# Editing a minibinder against 2-(R)-hydroxypropyl-CoM dehydrogenase

The target is 2-(R)-hydroxypropyl-CoM dehydrogenase from Actinomycetes.

Target sequence: MTKTALVTGAASGMGRMVAQRLAAAGYTVAALDLNGEGLAETARRSPNMHTYTCDVSDTDQVFAVVEKVRAELGTLDHVVHAAGMCHVHASALDHDVAQIRKMMDVNYIGTVNMCQAIIPAMKQARTGTMVLFASVAGWLPSPGMAGYSASKFAVVGFVESLSYELRDSGVRLLALCPPMVETPFLDKVREENASVLGGAGGMSPEGVVDALEQALAKPTNPLFVFPGQAKPTYYARRFIPGTLRKLVASKVKPVD

Starting binder: PTDDEILTDVLVKLIYGLAKADDDGDPAQMRRTIDAIYITKAIQAAGDEEAEKALALMNRVLN

Co-folded model of the target and the binder:
């Protein structure tokens, strides 16, 4: 039985890996990205992968491309929205506002566009899986990442609100939350568990995708999937925010 | 270490315990851990003498 998947952000990174793994698992895959050369590379050895250029921040383009995918490949059974952008570290007071706006358009509005284009048909059919890439940055802001963190806070807020609307709908919703690089809270955890964890830094793209697959293999899932050591940061932000702020502040050098 | 530093370390450990209880699918253990977090925060807000009394009580509750 052939199923159809759609993956955004498929030209590189974790999105490429998800697209290629779904193709290897027998899905017909729609691979979406802005980067046509990257999409061609993703699809190079996968005859069941079909590429579509799409800017997820462009609402009309998203609706048009999703309808084209449905017309050409059929009903979307499994969607992974991995498209997103980040920036290098920048002071919140010096960061180019146009770059901040673009991050909101890609990360937040792009998530809204994909959900609006895809989920209504899944609700009507009472079946389908929607995976959204969130981030630890959606609840754990860090210095130098204010614009990125704000965009991911918006994604988390949207996804939590949407999950109430999808209760008993037959639609399976997951927010995959890869950890941010090198938070002071996670540094303390690594120091206490270094011998067990092997001392390595952040999580690999393979590890993140493995965590997603493990969650999807279970008959039920929580809304959030926390690869690696991300879950403690989620609970720290909610239950000990003052302590968390002190710990972050104690590890950060002043910005000039 | 100070009483405040000790209680901060306890809070961090309780947060990891909460994450583990969630991973284990154990809502009763999650609730007990959340209660312990709030008790520890209340102890941390008290003065040094009250913190010592509350740490002794907390050890009895958690054991």
């Amino acid at each position: 039985m052939t199923k159809t998947a759609l993956v955004t952000g498929a030209a590189s990174g974790m999105g490429r890996m998800v697209a290629q793994r779904l193709a290897a698992a027998g899905y017909t895959v729609a691979a979406l990205d802005l980067n046509g050369e990257g999409l061609a590379e993703t699809a190079r050895r996968s005859p069941n992968m079909h590429t579509y250029t799409c800017d997820v921040s462009d609402t009309d383009q998203v609706f048009a491309v999703v309808e084209k995918v449905r017309a050409e490949l059929g009903t979307l059974d499994h969607v992974v929205h991995a498209a997103g952008m980040c920036h290098v570290h920048a002071s919140a007071l010096d960061h180019d506002v146009a770059q901040i706006r673009k991050m909101m358009d890609v990360n937040y509005i792009g998530t809204v566009n994909m959900c609006q284009a895809i989920i209504p048909a899944m609700k009507q059919a009472r079946t389908g899986t929607m995976v959204l890439f969130a981030s630890v940055a959606g609840w754990l802001p860090s210095p130098g990442m204010a614009g990125y963190s704000a965009s991911k806070f918006a994604v988390v807020g949207f996804v939590e609100s949407l999950s109430y609307e999808l209760r008993d709908s037959g639609v399976r919703l997951l927010a995959l939350c890869p950890p941010m690089v090198e938070t002071p809270f996670l540094d303390k955890v690594r120091e206490e568990n270094a011998s067990v964890l092997g001392g390595a830094g952040g999580m690999s793209p393979e590890g993140v995708v493995d965590a997603l697959e493990q969650a999807l293999a279970k008959p039920t899932n929580p809304l959030f999937v926390f690869p690696g050591q991300a879950k403690p940061t989620y609970y720290a932000r909610r239950f000990i925010p003052g302590t968390l702020r002190k710990l972050v502040a104690s590890k950060v050098k002043p910005v000039d | 270490p100070t009483d405040d530093e000790i209680l901060t370390d306890v809070l961090v450990k309780l947060i990891y315990g909460l994450a583990k209880a969630d991973d284990d699918g154990d809502p009763a253990q999650m609730r007990r851990t959340i209660d312990a977090i709030y008790i520890t925060k209340a102890i941390q807000a008290a003065g040094d003498e009250e913190a010592e009394k509350a740490l002794a009580l907390m050890n009895r509750v958690l054991n």

All structures and outcomes here are computed predictions, with nothing measured in a lab.

## Mutant 1

Q: What does changing the binder's isoleucine 15 to phenylalanine, aspartate 23 to glutamate and lysine 41 to isoleucine do?

A: It greatly impairs predicted binding, so the starting binder remains our template. There, Ile15 nestles against target Pro232, Tyr235, Ala236 and Ile240, Asp23 salt-bridges target Lys231, and Lys41 hydrogen-bonds to target Phe239's backbone. The mutant cannot be placed reliably.

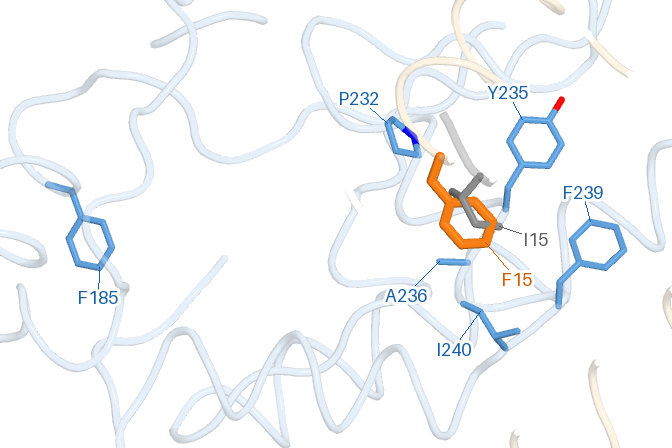
Isoleucine 15 (gray) to phenylalanine (orange), with target Pro232, Tyr235 and Ile240 (blue). Dashes in these pictures mark polar contacts in a single prediction; the text follows the consensus of the predictions, so the two can differ.

## Mutant 2

Q: True or false: alanine 19 to methionine with isoleucine 34 to glutamine changes binding very little?

A: False; predicted binding deteriorates sharply. The template's Ala19 meets target Lys231 and Pro232, and Ile34 meets target Phe239. No convincing complex emerges, perhaps through crowding or lost hydrophobic contact.

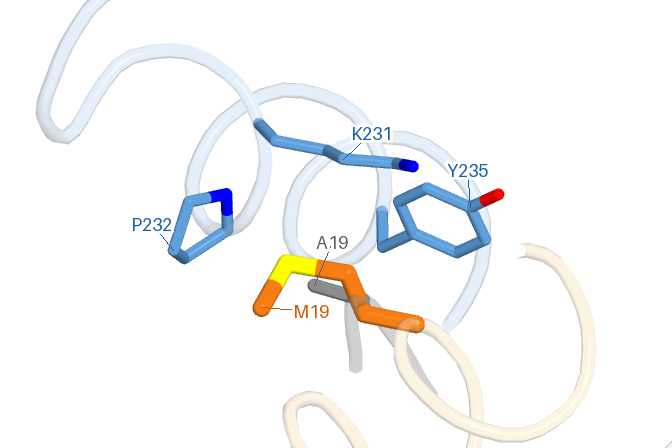
Alanine 19 to methionine, with target Lys231, Pro232 and Tyr235.

## Mutant 3

Q: Briefly, what should we expect from isoleucine 15 to methionine and leucine 18 to tryptophan?

A: Greatly diminished predicted binding. Leu18 ordinarily lies against target Tyr235 and Phe239, extending Ile15's patch. Both replacements are hydrophobic, yet placement becomes uncertain, suggesting that shape matters too.

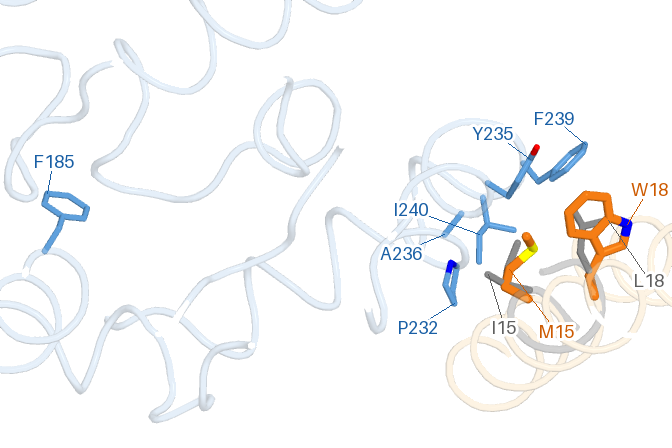
Isoleucine 15 to methionine and leucine 18 to tryptophan, with target Tyr235, Phe239 and Ile240.

## Mutant 4

Q: Would aspartate 9 to glutamine with alanine 19 to methionine make a stronger or weaker candidate?

A: Much weaker, by prediction, with no dependable pose. Asp9 has no regular target partner in the template, so suspicion falls on Met19, shared with mutant 2 and plausibly too bulky.

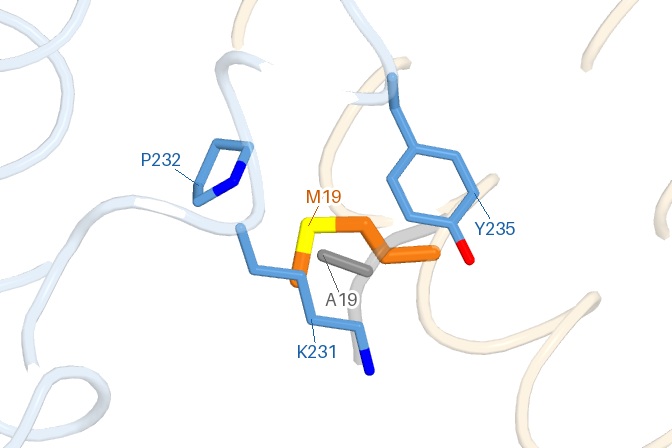
Alanine 19 to methionine, with target Lys231, Pro232 and Tyr235.

## Mutant 5

Q: Up, down or flat: where do isoleucine 15 to valine and tyrosine 16 to arginine take binding?

A: Down, in the prediction. Val15 keeps isoleucine's partners, but Arg16 only grazes target Pro232, where tyrosine's ring rested. Thinner packing may be responsible, although binder Ile37 gains contact with target Phe239.

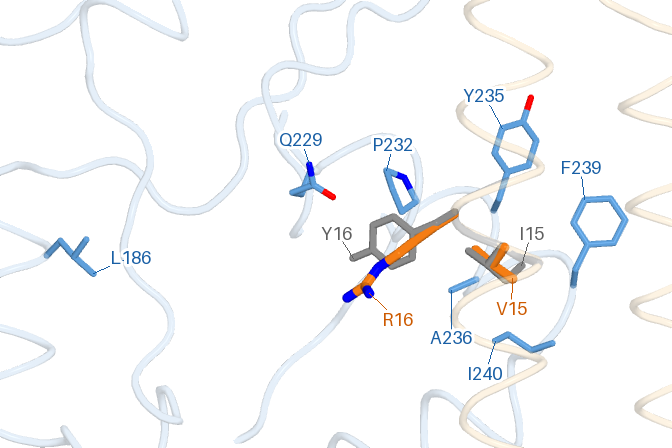
Isoleucine 15 to valine and tyrosine 16 to arginine, with target Pro232, Tyr235 and Ile240.

## Mutant 6

Q: What do leucine 18 to histidine and glutamine 44 to lysine do?

A: They impair modelled binding. The more polar His18 keeps target Tyr235 but loses Phe239. Gln44 brushed target Thr243, whereas Lys44 sits near target Lys246. Lost packing and charge repulsion could both contribute.

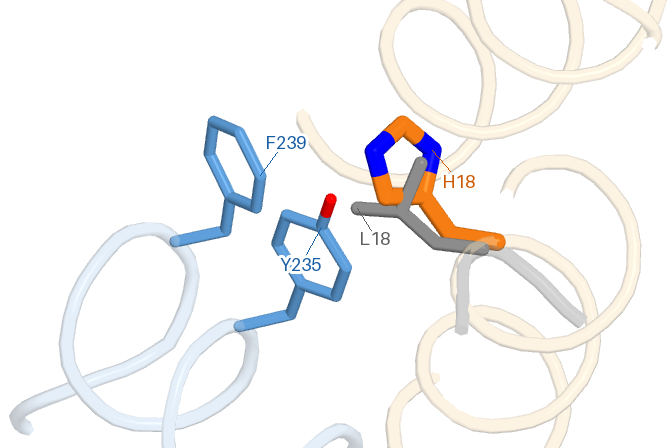
Leucine 18 to histidine, with target Tyr235 and Phe239.

## Mutant 7

Q: True or false: tyrosine 16 to arginine with lysine 41 to serine hardly alters binding?

A: False; predicted binding deteriorates greatly. Arg16 trades target Pro232 for contact with Val189, a salt bridge to Glu192 and a hydrogen bond to Asn193. Binder Gln44 also gains a hydrogen bond to target Thr243. But target Phe239 loses both its backbone bond to binder Lys41 and its contact with binder Tyr38, which apparently matters more.

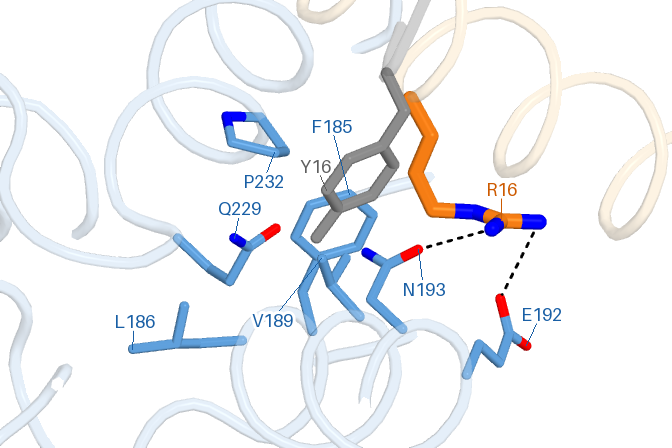
Tyrosine 16 to arginine, with target Val189, Glu192, Asn193 and Pro232.

## Mutant 8

Q: What is the expected effect of threonine 2 to serine and isoleucine 15 to phenylalanine?

A: Binding is expected to diminish sharply, and the pose becomes unreliable. Thr2 occupies a loop without lasting target contact, so the likelier cause is an aromatic ring overfilling Ile15's site.

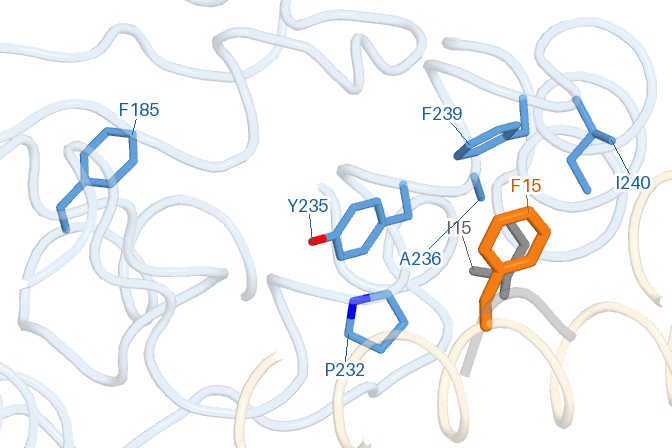
Isoleucine 15 to phenylalanine, with target Pro232, Tyr235, Ala236 and Ile240.

## Mutant 9

Q: Would isoleucine 6 to valine with leucine 55 to arginine make a stronger or weaker candidate?

A: Stronger, by prediction, and it becomes the template. These positions, in the first and third helices, make no stable target contact before or after, so contacts leave the gain unexplained.

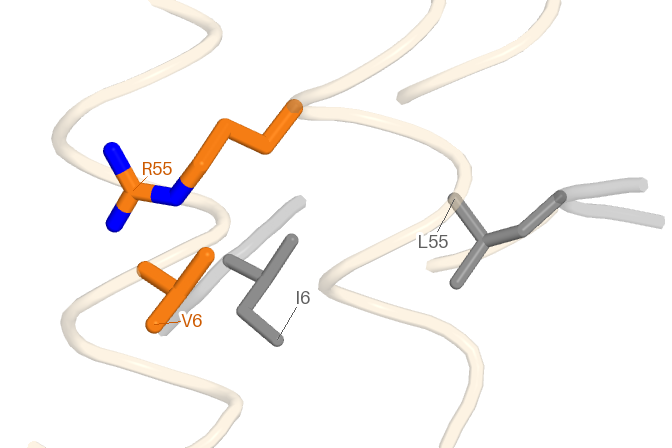
Isoleucine 6 to valine and leucine 55 to arginine, with no target residue nearby.

## Mutant 10

Q: Up, down or flat: how do proline 27 to arginine and threonine 33 to isoleucine move binding?

A: Up, as modelled, and both edits join the template. Neither second-helix position engages the target consistently, before or after; again the contacts offer no reason.

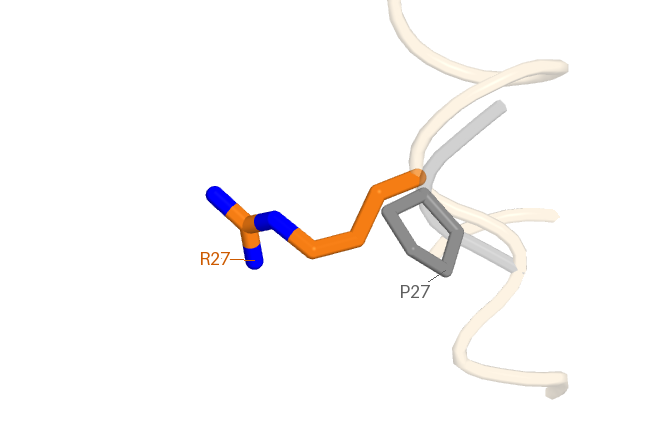
Proline 27 to arginine, with no target residue nearby.

## Mutant 11

Q: What happens with tyrosine 16 to isoleucine, alanine 19 to phenylalanine and aspartate 22 to phenylalanine?

A: Predicted binding is severely impaired, leaving no trustworthy pose. The template's Asp22 salt-bridges target Lys231 and hydrogen-bonds to target Tyr235; phenylalanine's side chain can do neither. The other edits may disturb packing around target Pro232.

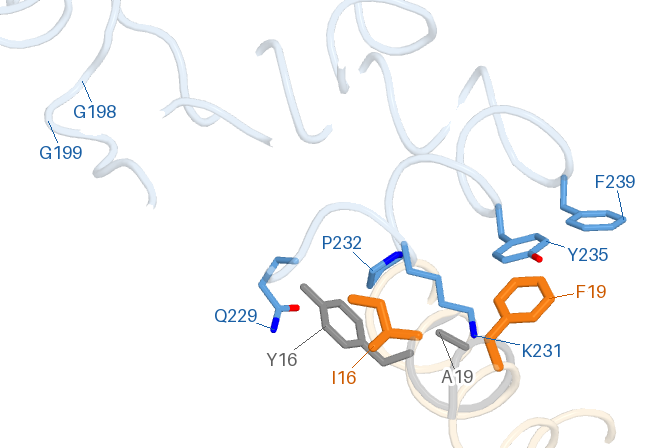
Alanine 19 to phenylalanine and tyrosine 16 to isoleucine, with target Lys231, Pro232 and Tyr235.

## Mutant 12

Q: True or false: leucine 11 to glutamine, isoleucine 15 to tyrosine and alanine 19 to arginine make little difference?

A: False; modelled binding falls steeply, and placement is uncertain. The template's Leu11 rests on target Ile240 and Thr243. Polarity there, plus bulk at binder positions 15 and 19, probably suits this largely hydrophobic surface poorly.

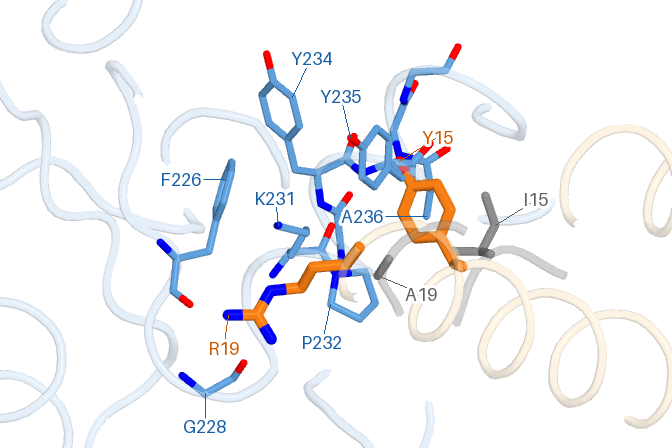
Isoleucine 15 to tyrosine and alanine 19 to arginine, overlaid on the template's pose, with target Lys231, Pro232 and Tyr235.

## Mutant 13

Q: What should we expect from leucine 7 to valine, glutamine 44 to tryptophan and glutamate 50 to alanine?

A: Enhanced predicted binding; all three enter the template. Trp44, like glutamine, only skims target Thr243, and positions 7 and 50 still lack steady partners. Binder Lys41 gains packing against target Ile240, which may help, but no single edit can be credited.

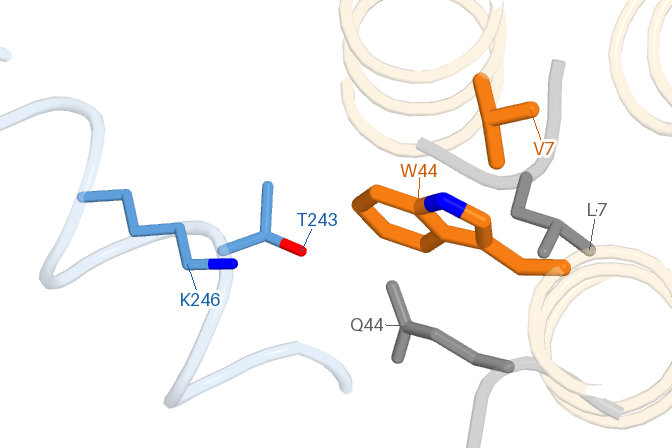
Glutamine 44 to tryptophan and leucine 7 to valine, with target Thr243 and Lys246.

## Mutant 14

Q: Stronger or weaker with threonine 8 to asparagine, isoleucine 15 to valine and lysine 41 to threonine?

A: Much weaker, by prediction. Asn8 adds a hydrogen bond to target Thr243 but loses target Leu247, Val15 keeps its partners, and binder Asp9 no longer neighbours like-charged target Glu192. Thr41 loses lysine's hold on target Phe239 and Ile240, a plausible cause given mutants 1 and 7.

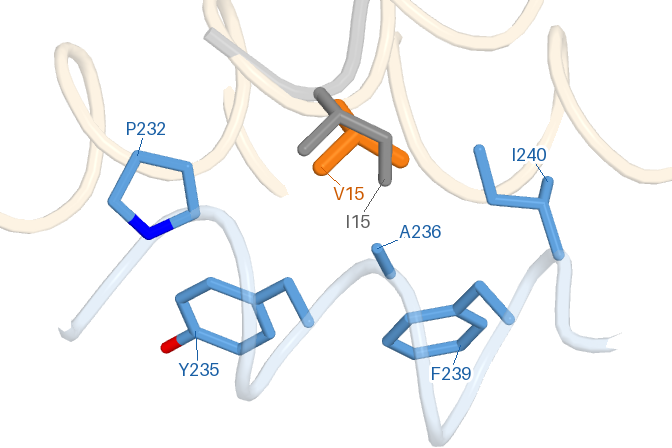
Isoleucine 15 to valine, with target Pro232, Tyr235, Ala236 and Ile240.

## Mutant 15

Q: Up, down or flat for isoleucine 15 to arginine, alanine 19 to glycine and isoleucine 37 to leucine?

A: Far down, as predicted, with no credible pose. Arginine would bring charge into Ile15's hydrophobic site, glycine may loosen the helix, and leucine could disturb Ile37's fit against target Phe239.

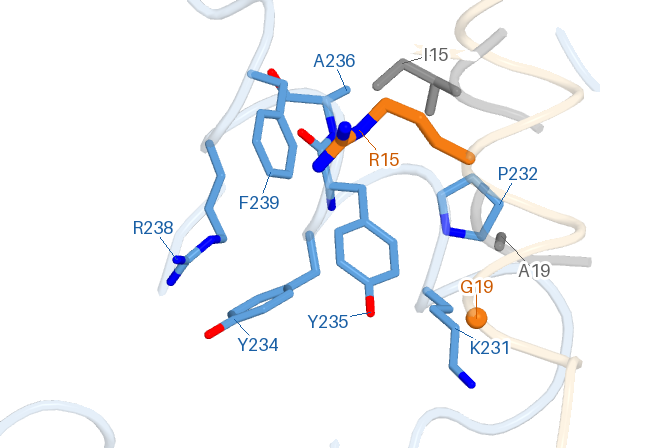
Isoleucine 15 to arginine and alanine 19 to glycine, overlaid on the template's pose, with target Pro232, Tyr235 and Ala236.

## What this target wants

The best design is mutant 13, which carries the edits of mutants 9 and 10 and is predicted to bind far better than the start.

Final binder: PTDDEVVTDVLVKLIYGLAKADDDGDRAQMRRIIDAIYITKAIWAAGDEAAEKARALMNRVLN

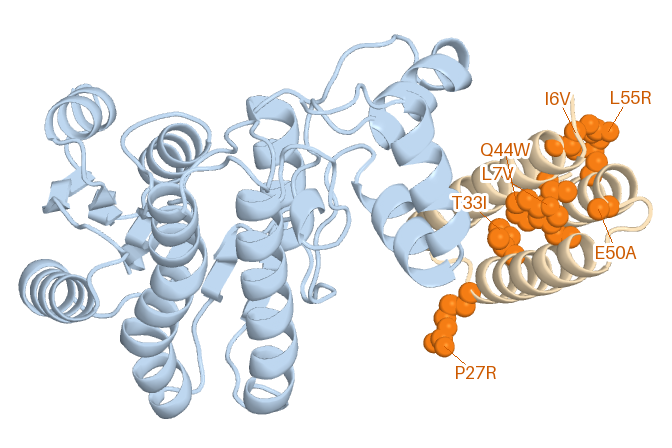
The final complex, target pale blue and binder pale orange, with changed side chains as orange spheres.

The predictions favor keeping the binder's aliphatic Leu11, Ile15, Leu18, Ile34 and Ile37 against the target's Pro232 to Ile240 stretch, with aromatic Tyr16 and small Ala19 beside target Pro232. They also favor acidic Asp22 and Asp23 facing target Lys231, and a long hydrogen-bond donor, Lys41, reaching target Phe239's backbone.

Because edits always come in groups, these preferences are inferences. The predictions disfavor reshaping or charging position 15, replacing alanine at 19, removing lysine at 41, and probably placing positive charge near target Lys246. Every predicted gain leaves the core residues intact and edits positions with little or no target contact.